Substitutions in a minibinder designed against a metal-binding protein from Pseudomonadota

The target was a metal-binding protein from Pseudomonadota, possibly a single domain of it, with the sequence: MRRFRVFLYWLGLWSMVSGVNAADVETLPSVKVYVPKVCLACIEWAQYLRQNGFTVTLDDTQDMVAIKRRYGITADLEARHTAVVGGYFVEGHVPAEDIKLMLLEKPKALGLAVPGAPRGAPGLDAMIGTGCETGCTILEGSGVSNRVRRELYNTVLVSRKGKTSVFARH

The starting sequence of the 85-residue minibinder was: ETFRERFKRKWRKKLEEYKDDPELYDFAKKLLRYFEEYGEKYGSGPEEFEREAEEYLRIKRRVVRERRRRRRRRRRRRRRRRRRR

Predicted structure:
Amino acid sequence: MRRFRVFLYWLGLWSMVSGVNAADVETLPSVKVYVPKVCLACIEWAQYLRQNGFTVTLDDTQDMVAIKRRYGITADLEARHTAVVGGYFVEGHVPAEDIKLMLLEKPKALGLAVPGAPRGAPGLDAMIGTGCETGCTILEGSGVSNRVRRELYNTVLVSRKGKTSVFARH
Amino acid sequence: ETFRERFKRKWRKKLEEYKDDPELYDFAKKLLRYFEEYGEKYGSGPEEFEREAEEYLRIKRRVVRERRRRRRRRRRRRRRRRRRR
């Protein structure tokens, strides 16, 4: 009896770990990315998100002007693509870390934006000669040449009233 | 010949051209992979995908060339500093 009870406790712990793994995998919502019909940078950003644990679908069938209007994305915030994840919009080349932090903190906001196409943002690093992913803003990898070509940019948080604040600096 | 076949044939020529330049080779190979995955399904037309892919490759060549030129300048400046000592 005593050896059989120890076996049951070990099996029960293993089952709990398995259950936690399944629940954690499902905590990242799917990402839907609305893209213009011709945008290789949008495709590269979508692949970057997949490499960072997101399930991503692309939709090139929508009028992008109508999409920007639907989600309340004003001209000063616009990039080429618009994503929707966890009830938030994500406009442009937003780093995966910022999206994950937003989904964890659940701010009372419309979403995140990286306006335009800053050189060095995720999905745009092919144009500056770095293959950097998350965290590469701190690293001195391709060093001097990347520093000259890399733009500084912010991820902004967009409030329900359309006011912006700095969410993360890059 | 279909657009897919023409694009693949044309891009394989670019891969052969760059076979001794791993950075450009790997970049051109990535663009071929994007075409195979998205090129016929994604976008309004395969010709537009081809034009964007050519532009990306042109920009990549320029960036790589500039980075290599800057690296050579740094090495020359370091050698001059060492000779002055």

All structures and effects on binding were predicted computationally, and none was measured.

The mutant carrying Y34F in the binder's second helix and F49Y in its third was a poorer predicted binder than the starting design. One substitution removed a hydroxyl group from an aromatic ring and the other added one. Neither sequence could be placed reliably on the target, so there were no contacts to explain the difference. The starting design remained the parent sequence, meaning the best so far and the basis of the next mutant.

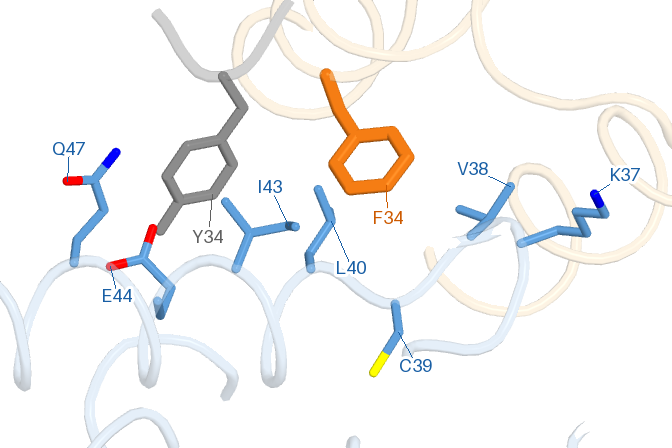
Y34F near target residues L40, I43, E44 and Q47, with the old side chain in gray, the new one in orange and the target's residues in blue. Throughout, dashed lines are the polar contacts of just the one model drawn; the description keeps to bonds found in a majority of the models.

E52Q, in the third helix, gave a better predicted binder. Whereas the design with E52 had no well-defined position on the target, Q52 hydrogen-bonded to the backbone of target V38 and L40 and lay against the L40 side chain. Glutamine is about the size of glutamate, but it is neutral and can donate hydrogen bonds as well as accept them. It probably suited this target loop because it could pair with the backbone without placing a charge beside a hydrophobic residue. The mutant became the parent sequence.

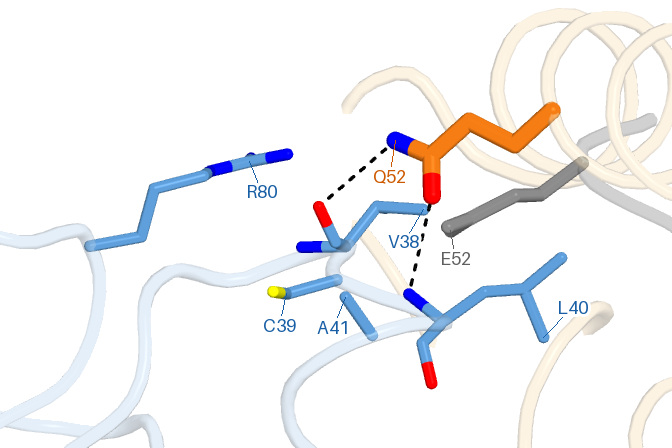
E52Q beside target residues V38, C39, L40 and A41.

With R67K, farther along the same helix, the design was neither a better nor a poorer predicted binder to any clear degree. R67 had only grazed target T130, and K67 found no consistent partner as the binder shifted. The exchange kept the positive charge and gave up little contact, which may be why it mattered so little. It was not retained.

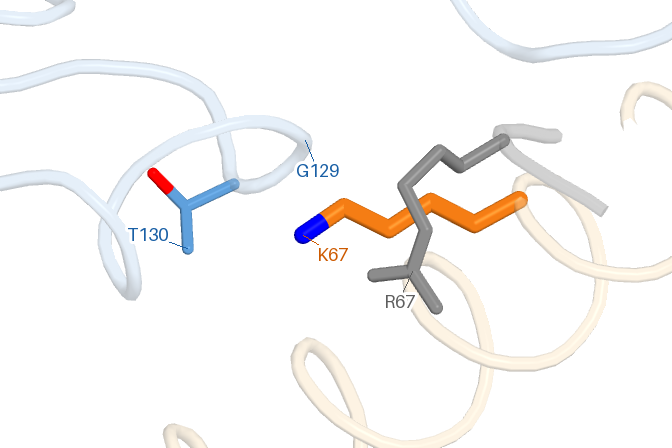
R67K near target residues G129 and T130.

Combining Y56M and R70E, both in the third helix, produced a better predicted binder. Y56 had rested on target L40 and hydrogen-bonded to the backbone of target A41. M56 gave up that bond but packed against both L40 and E44 of the target, perhaps because a flexible, nonpolar chain fitted the start of this target helix more easily than a rigid ring. Binder R70 had brushed target G135, while E70 had no persistent contact, although it reduced the positive charge of the arginine-rich tail. The two effects could not be separated, and both substitutions entered the parent sequence.

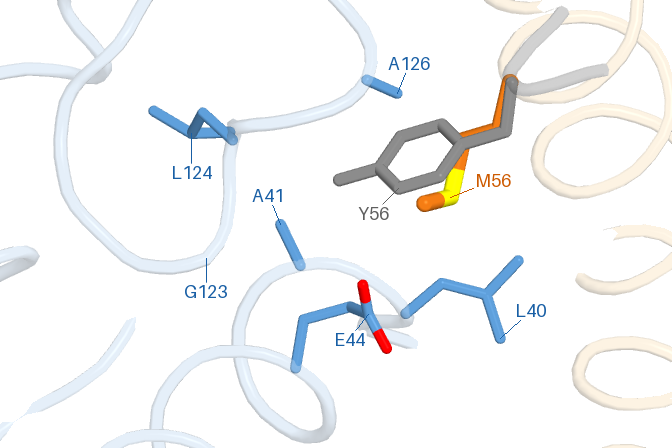
Y56M with target residues L40, A41 and E44.

The mutant with Y34R in the second helix and R62E in the third was about as good a predicted binder as the parent sequence. Y34 had packed against target I43 and E44 and hydrogen-bonded to E44. In a shifted pose, R34 lay along target L40, E44 and Q47 and formed a salt bridge with E44, so its long chain and charged tip appeared to stand in for the ring and hydroxyl. Binder E62 reached target V148, where R62 had made no lasting contact, but binder F49 lost its packing on target V38. Gains and losses may have cancelled, and the parent sequence was kept.

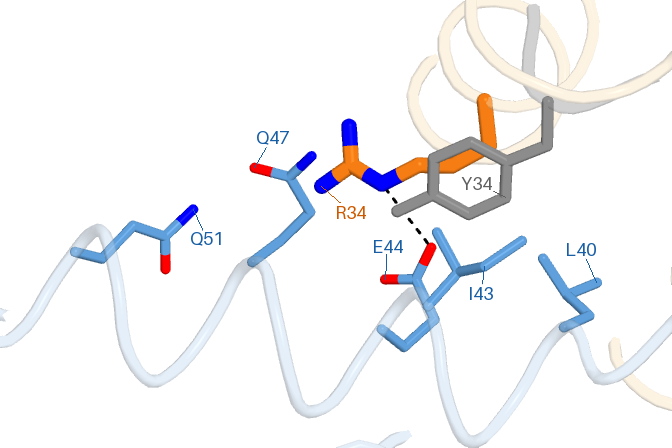
Y34R with target residues L40, I43, E44 and Q47.

R67M yielded an essentially unchanged predicted binder. R67 had no regular partner in this parent sequence, whereas M67 packed against target C132 after a shift in pose. Methionine and cysteine are compatible nonpolar neighbors, but the added contact brought no evident advantage, and the substitution was not carried forward.

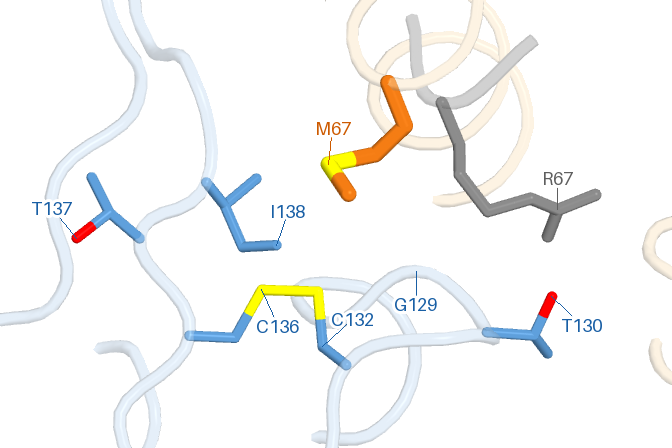
R67M near target residues T130, C132 and I138.

A far poorer predicted binder resulted from Y34N together with E70Y. The mutant could not be positioned on the target with confidence. Asparagine is much shorter than tyrosine and plausibly could not both cover target I43 and reach target E44, as Y34 had. However, E70Y also replaced a charge with a bulky ring at a previously unengaged position in the third helix, so the loss could not be assigned to position 34 alone. Both substitutions were discarded.

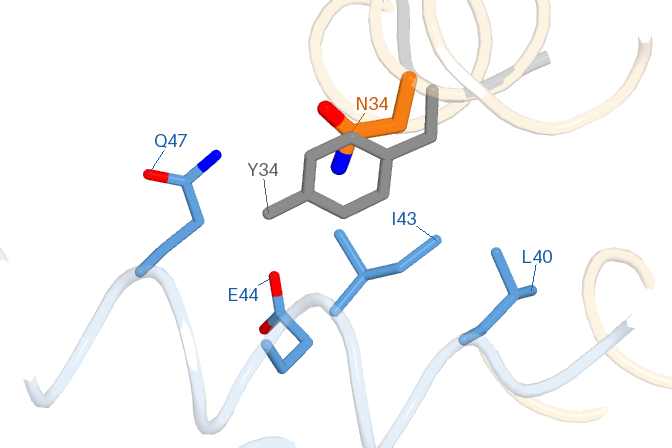
Y34N, superimposed on the pose of the parent sequence, with target residues L40, I43, E44 and Q47.

Y42H, in the loop between the second and third helices, paired with R62E to give a better predicted binder. Y42 had leaned on target K37 and D60, and the smaller H42 instead hydrogen-bonded to D60, a natural partner for an imidazole donor. E62 lightly touched target R147 and V148, which R62 had not engaged. The binder also shifted, and its E55 gained a salt bridge with target R147. Removing a positive charge may have eased the approach of the third helix to that arginine, but neither substitution was tested alone. Both were incorporated into the parent sequence.

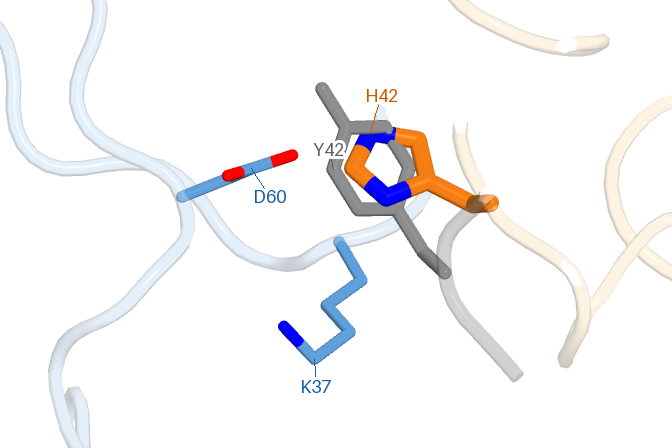
Y42H beside target residues K37 and D60.

Introducing R67M and R79G into the third helix made the design a much poorer predicted binder. Neither arginine had been in steady contact with the target, yet the mutant had no dependable binding position. Glycine tends to destabilize helices and could have loosened the tail, but the contacts offered no explanation. The parent sequence was unchanged.

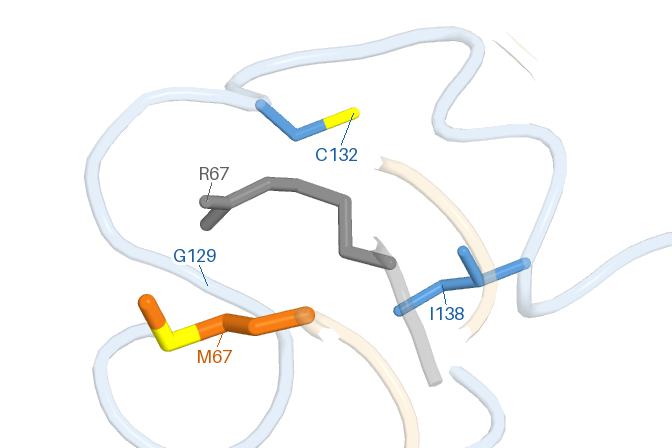
R67M, superimposed on the pose of the parent sequence, near target residues G129, C132 and I138.

The mutant bearing E23P and Y34R, both in the second helix, was a far poorer predicted binder. Y34 had by then covered target L40, I43, E44 and Q47 while hydrogen-bonding to E44. The mutant docked differently, with R34 forming a salt bridge to target D60 and a hydrogen bond to the backbone of target K37, at the cost of lying against that lysine's like charge. Binder P23 touched target R50, whereas E23 had been free of steady contact. Because Y34R had been tolerated earlier, the loss seemed to depend on its combination with the proline or with the altered parent sequence. Neither substitution was kept.

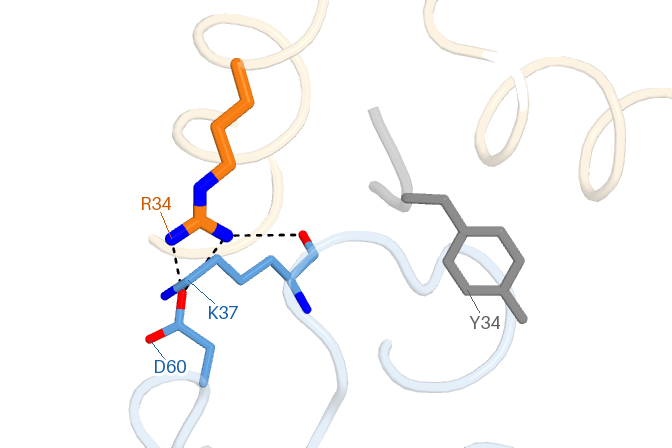
Y34R with target residues K37 and D60, with the previous binder superimposed on the mutant's pose.

F27Y with Y34H, again in the second helix, gave a poorer predicted binder. Y27 packed against target A126, which F27 had scarcely reached. H34 still lay over target L40, I43, E44 and Q47 but made no hydrogen bond to E44, and the pose shifted, with loss of the salt bridge between binder E55 and target R147. Histidine may have been too short to provide the polar contact along with the packing, although F27Y could also have contributed. The parent sequence was retained.

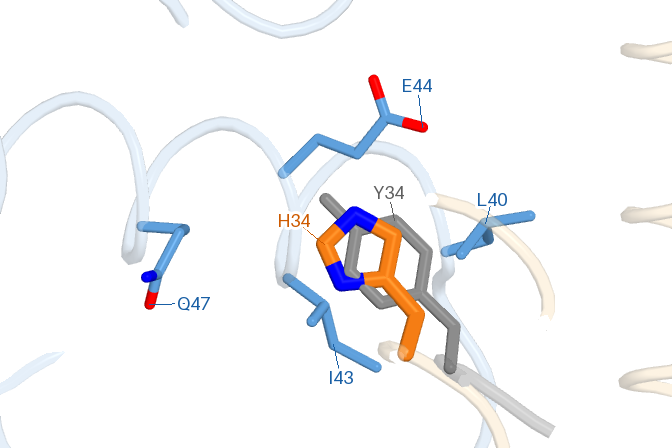
Y34H with target residues L40, I43, E44 and Q47.

R67M alone, made in the current parent sequence, was a far poorer predicted binder. R67 had no consistent contact to lose, but the mutant could not be placed reliably, a result the contacts did not explain. The same substitution had been neutral before Y42H and R62E were adopted, so its effect depended on the surrounding sequence. It also followed that R79G was not needed to account for the earlier loss. R67 was kept.

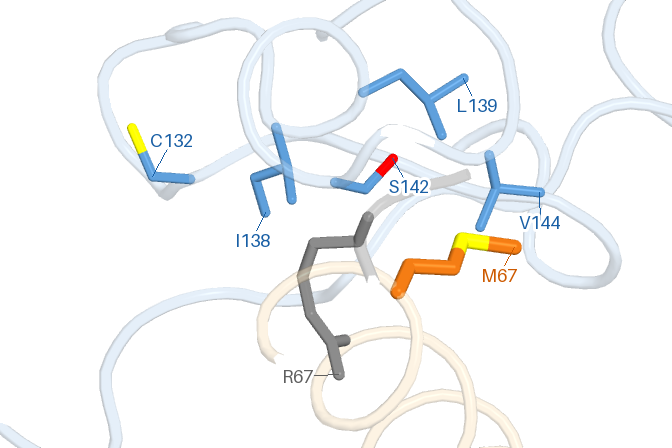
R67M near target residues C132, I138, S142 and V144.

The third-helix pair E55R and R74L also gave a much poorer predicted binder. E55 had formed a salt bridge with target R147, and R74 a hydrogen bond with target T137, whereas the mutant had no well-defined pose. Arginine at position 55 would be expected to turn attraction into repulsion, and a leucine side chain cannot form hydrogen bonds. Either substitution could have been responsible, and neither was carried forward.

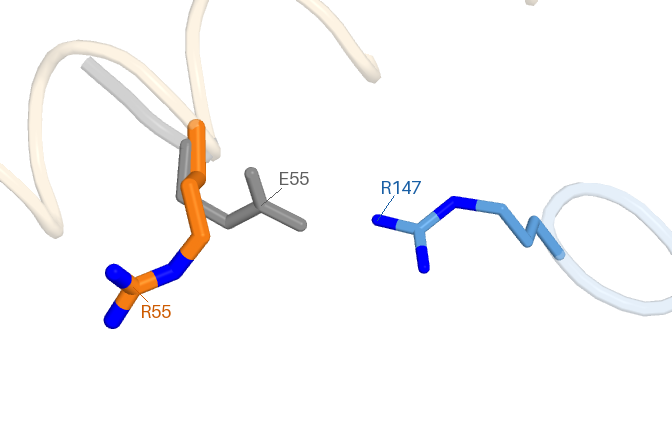
E55R, superimposed on the pose of the parent sequence, beside target residue R147.

With K30P in the second helix, the design was a far poorer predicted binder. K30 had packed against target E44 and formed a salt bridge with it, and the mutant lacked a reliable position on the target. Proline removed the complementary charge and, having no backbone amide hydrogen, probably also distorted the helix one turn before binder Y34. The parent sequence stayed as it was.

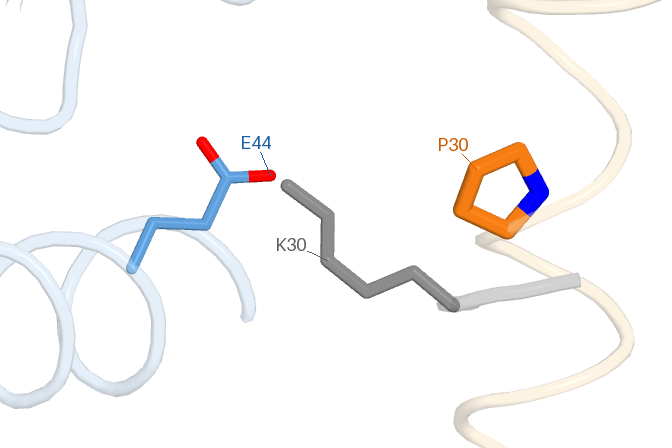
K30P beside target residue E44.

T2S in the N-terminal loop and E23P in the second helix together produced a better predicted binder. Neither position was in steady contact with the target before or after. The pose shifted, however, so that binder K60 formed a salt bridge with target D125, binder V63 packed against D125, and binder E66 packed against target M127, while the bridge from binder E55 to target R147 was lost. Proline is often tolerated near the start of a helix and may have altered how the helices sat, but any such effect was indirect and could not be separated from T2S. Both substitutions were retained.

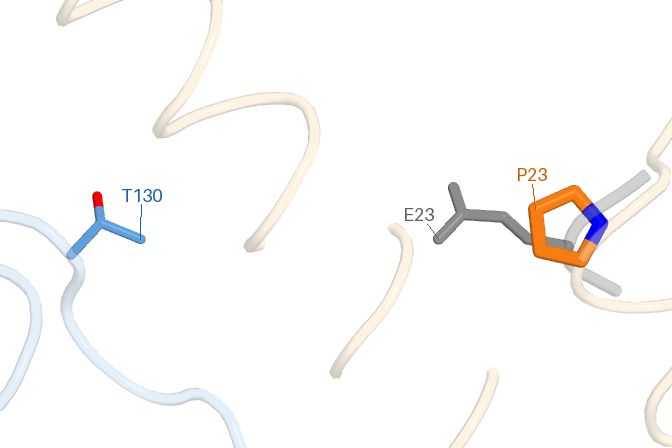
E23P, shown with target residue T130.

This mutant was the best design overall, a far better predicted binder than the starting design and one with a confidently modelled interface. It carried T2S, E23P, Y42H, E52Q, Y56M, R62E and R70E, and its sequence was: ESFRERFKRKWRKKLEEYKDDPPLYDFAKKLLRYFEEYGEKHGSGPEEFERQAEEMLRIKREVVRERRRERRRRRRRRRRRRRRR

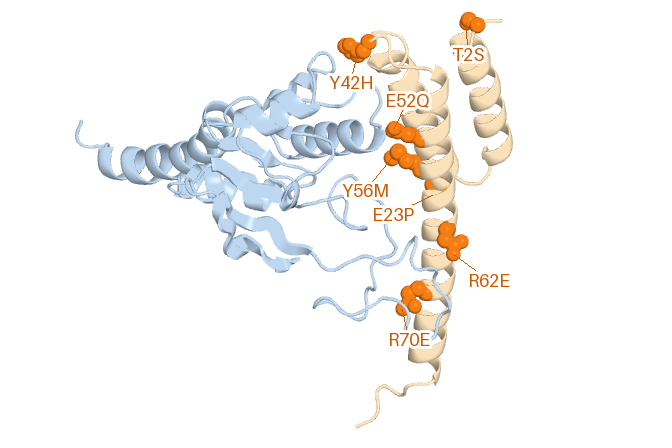
The whole final complex, with the target in pale blue, the binder in pale orange and the side chains that differ from the start as orange spheres.

Overall, the predictions favored a binder that covered the target surface from V38 to Q47 with nonpolar packing and well-placed polar groups. At binder position 52 they favored a neutral amide that bonded to the backbone of target V38 and L40, the only substitution to improve the design on its own. Binder F49 and M56 supplied hydrophobic packing around target L40, and binder Y38 covered target I43 and L58. Target E44 was best served by a positive side chain at position 30 and by one at position 34 long enough to both pack and donate a hydrogen bond. Tyrosine did this, whereas arginine did so in only one background.

On a second patch, the predictions favored binder K60 opposite target D125, the small hydrophobic V63 against target D125, A126 and V148, and E62 against V148. The long side chains of binder E66, R67 and E70 lay on target M127. This patch was supported by modelled contacts more than by isolated substitutions, and binder R58 remained close to the like charge of target R147. The predictions argued against proline at position 30 and methionine at position 67 in the later background. Less certainly, since they came from paired substitutions, they also disfavored shorter residues at position 34 and added positive charge facing target R147.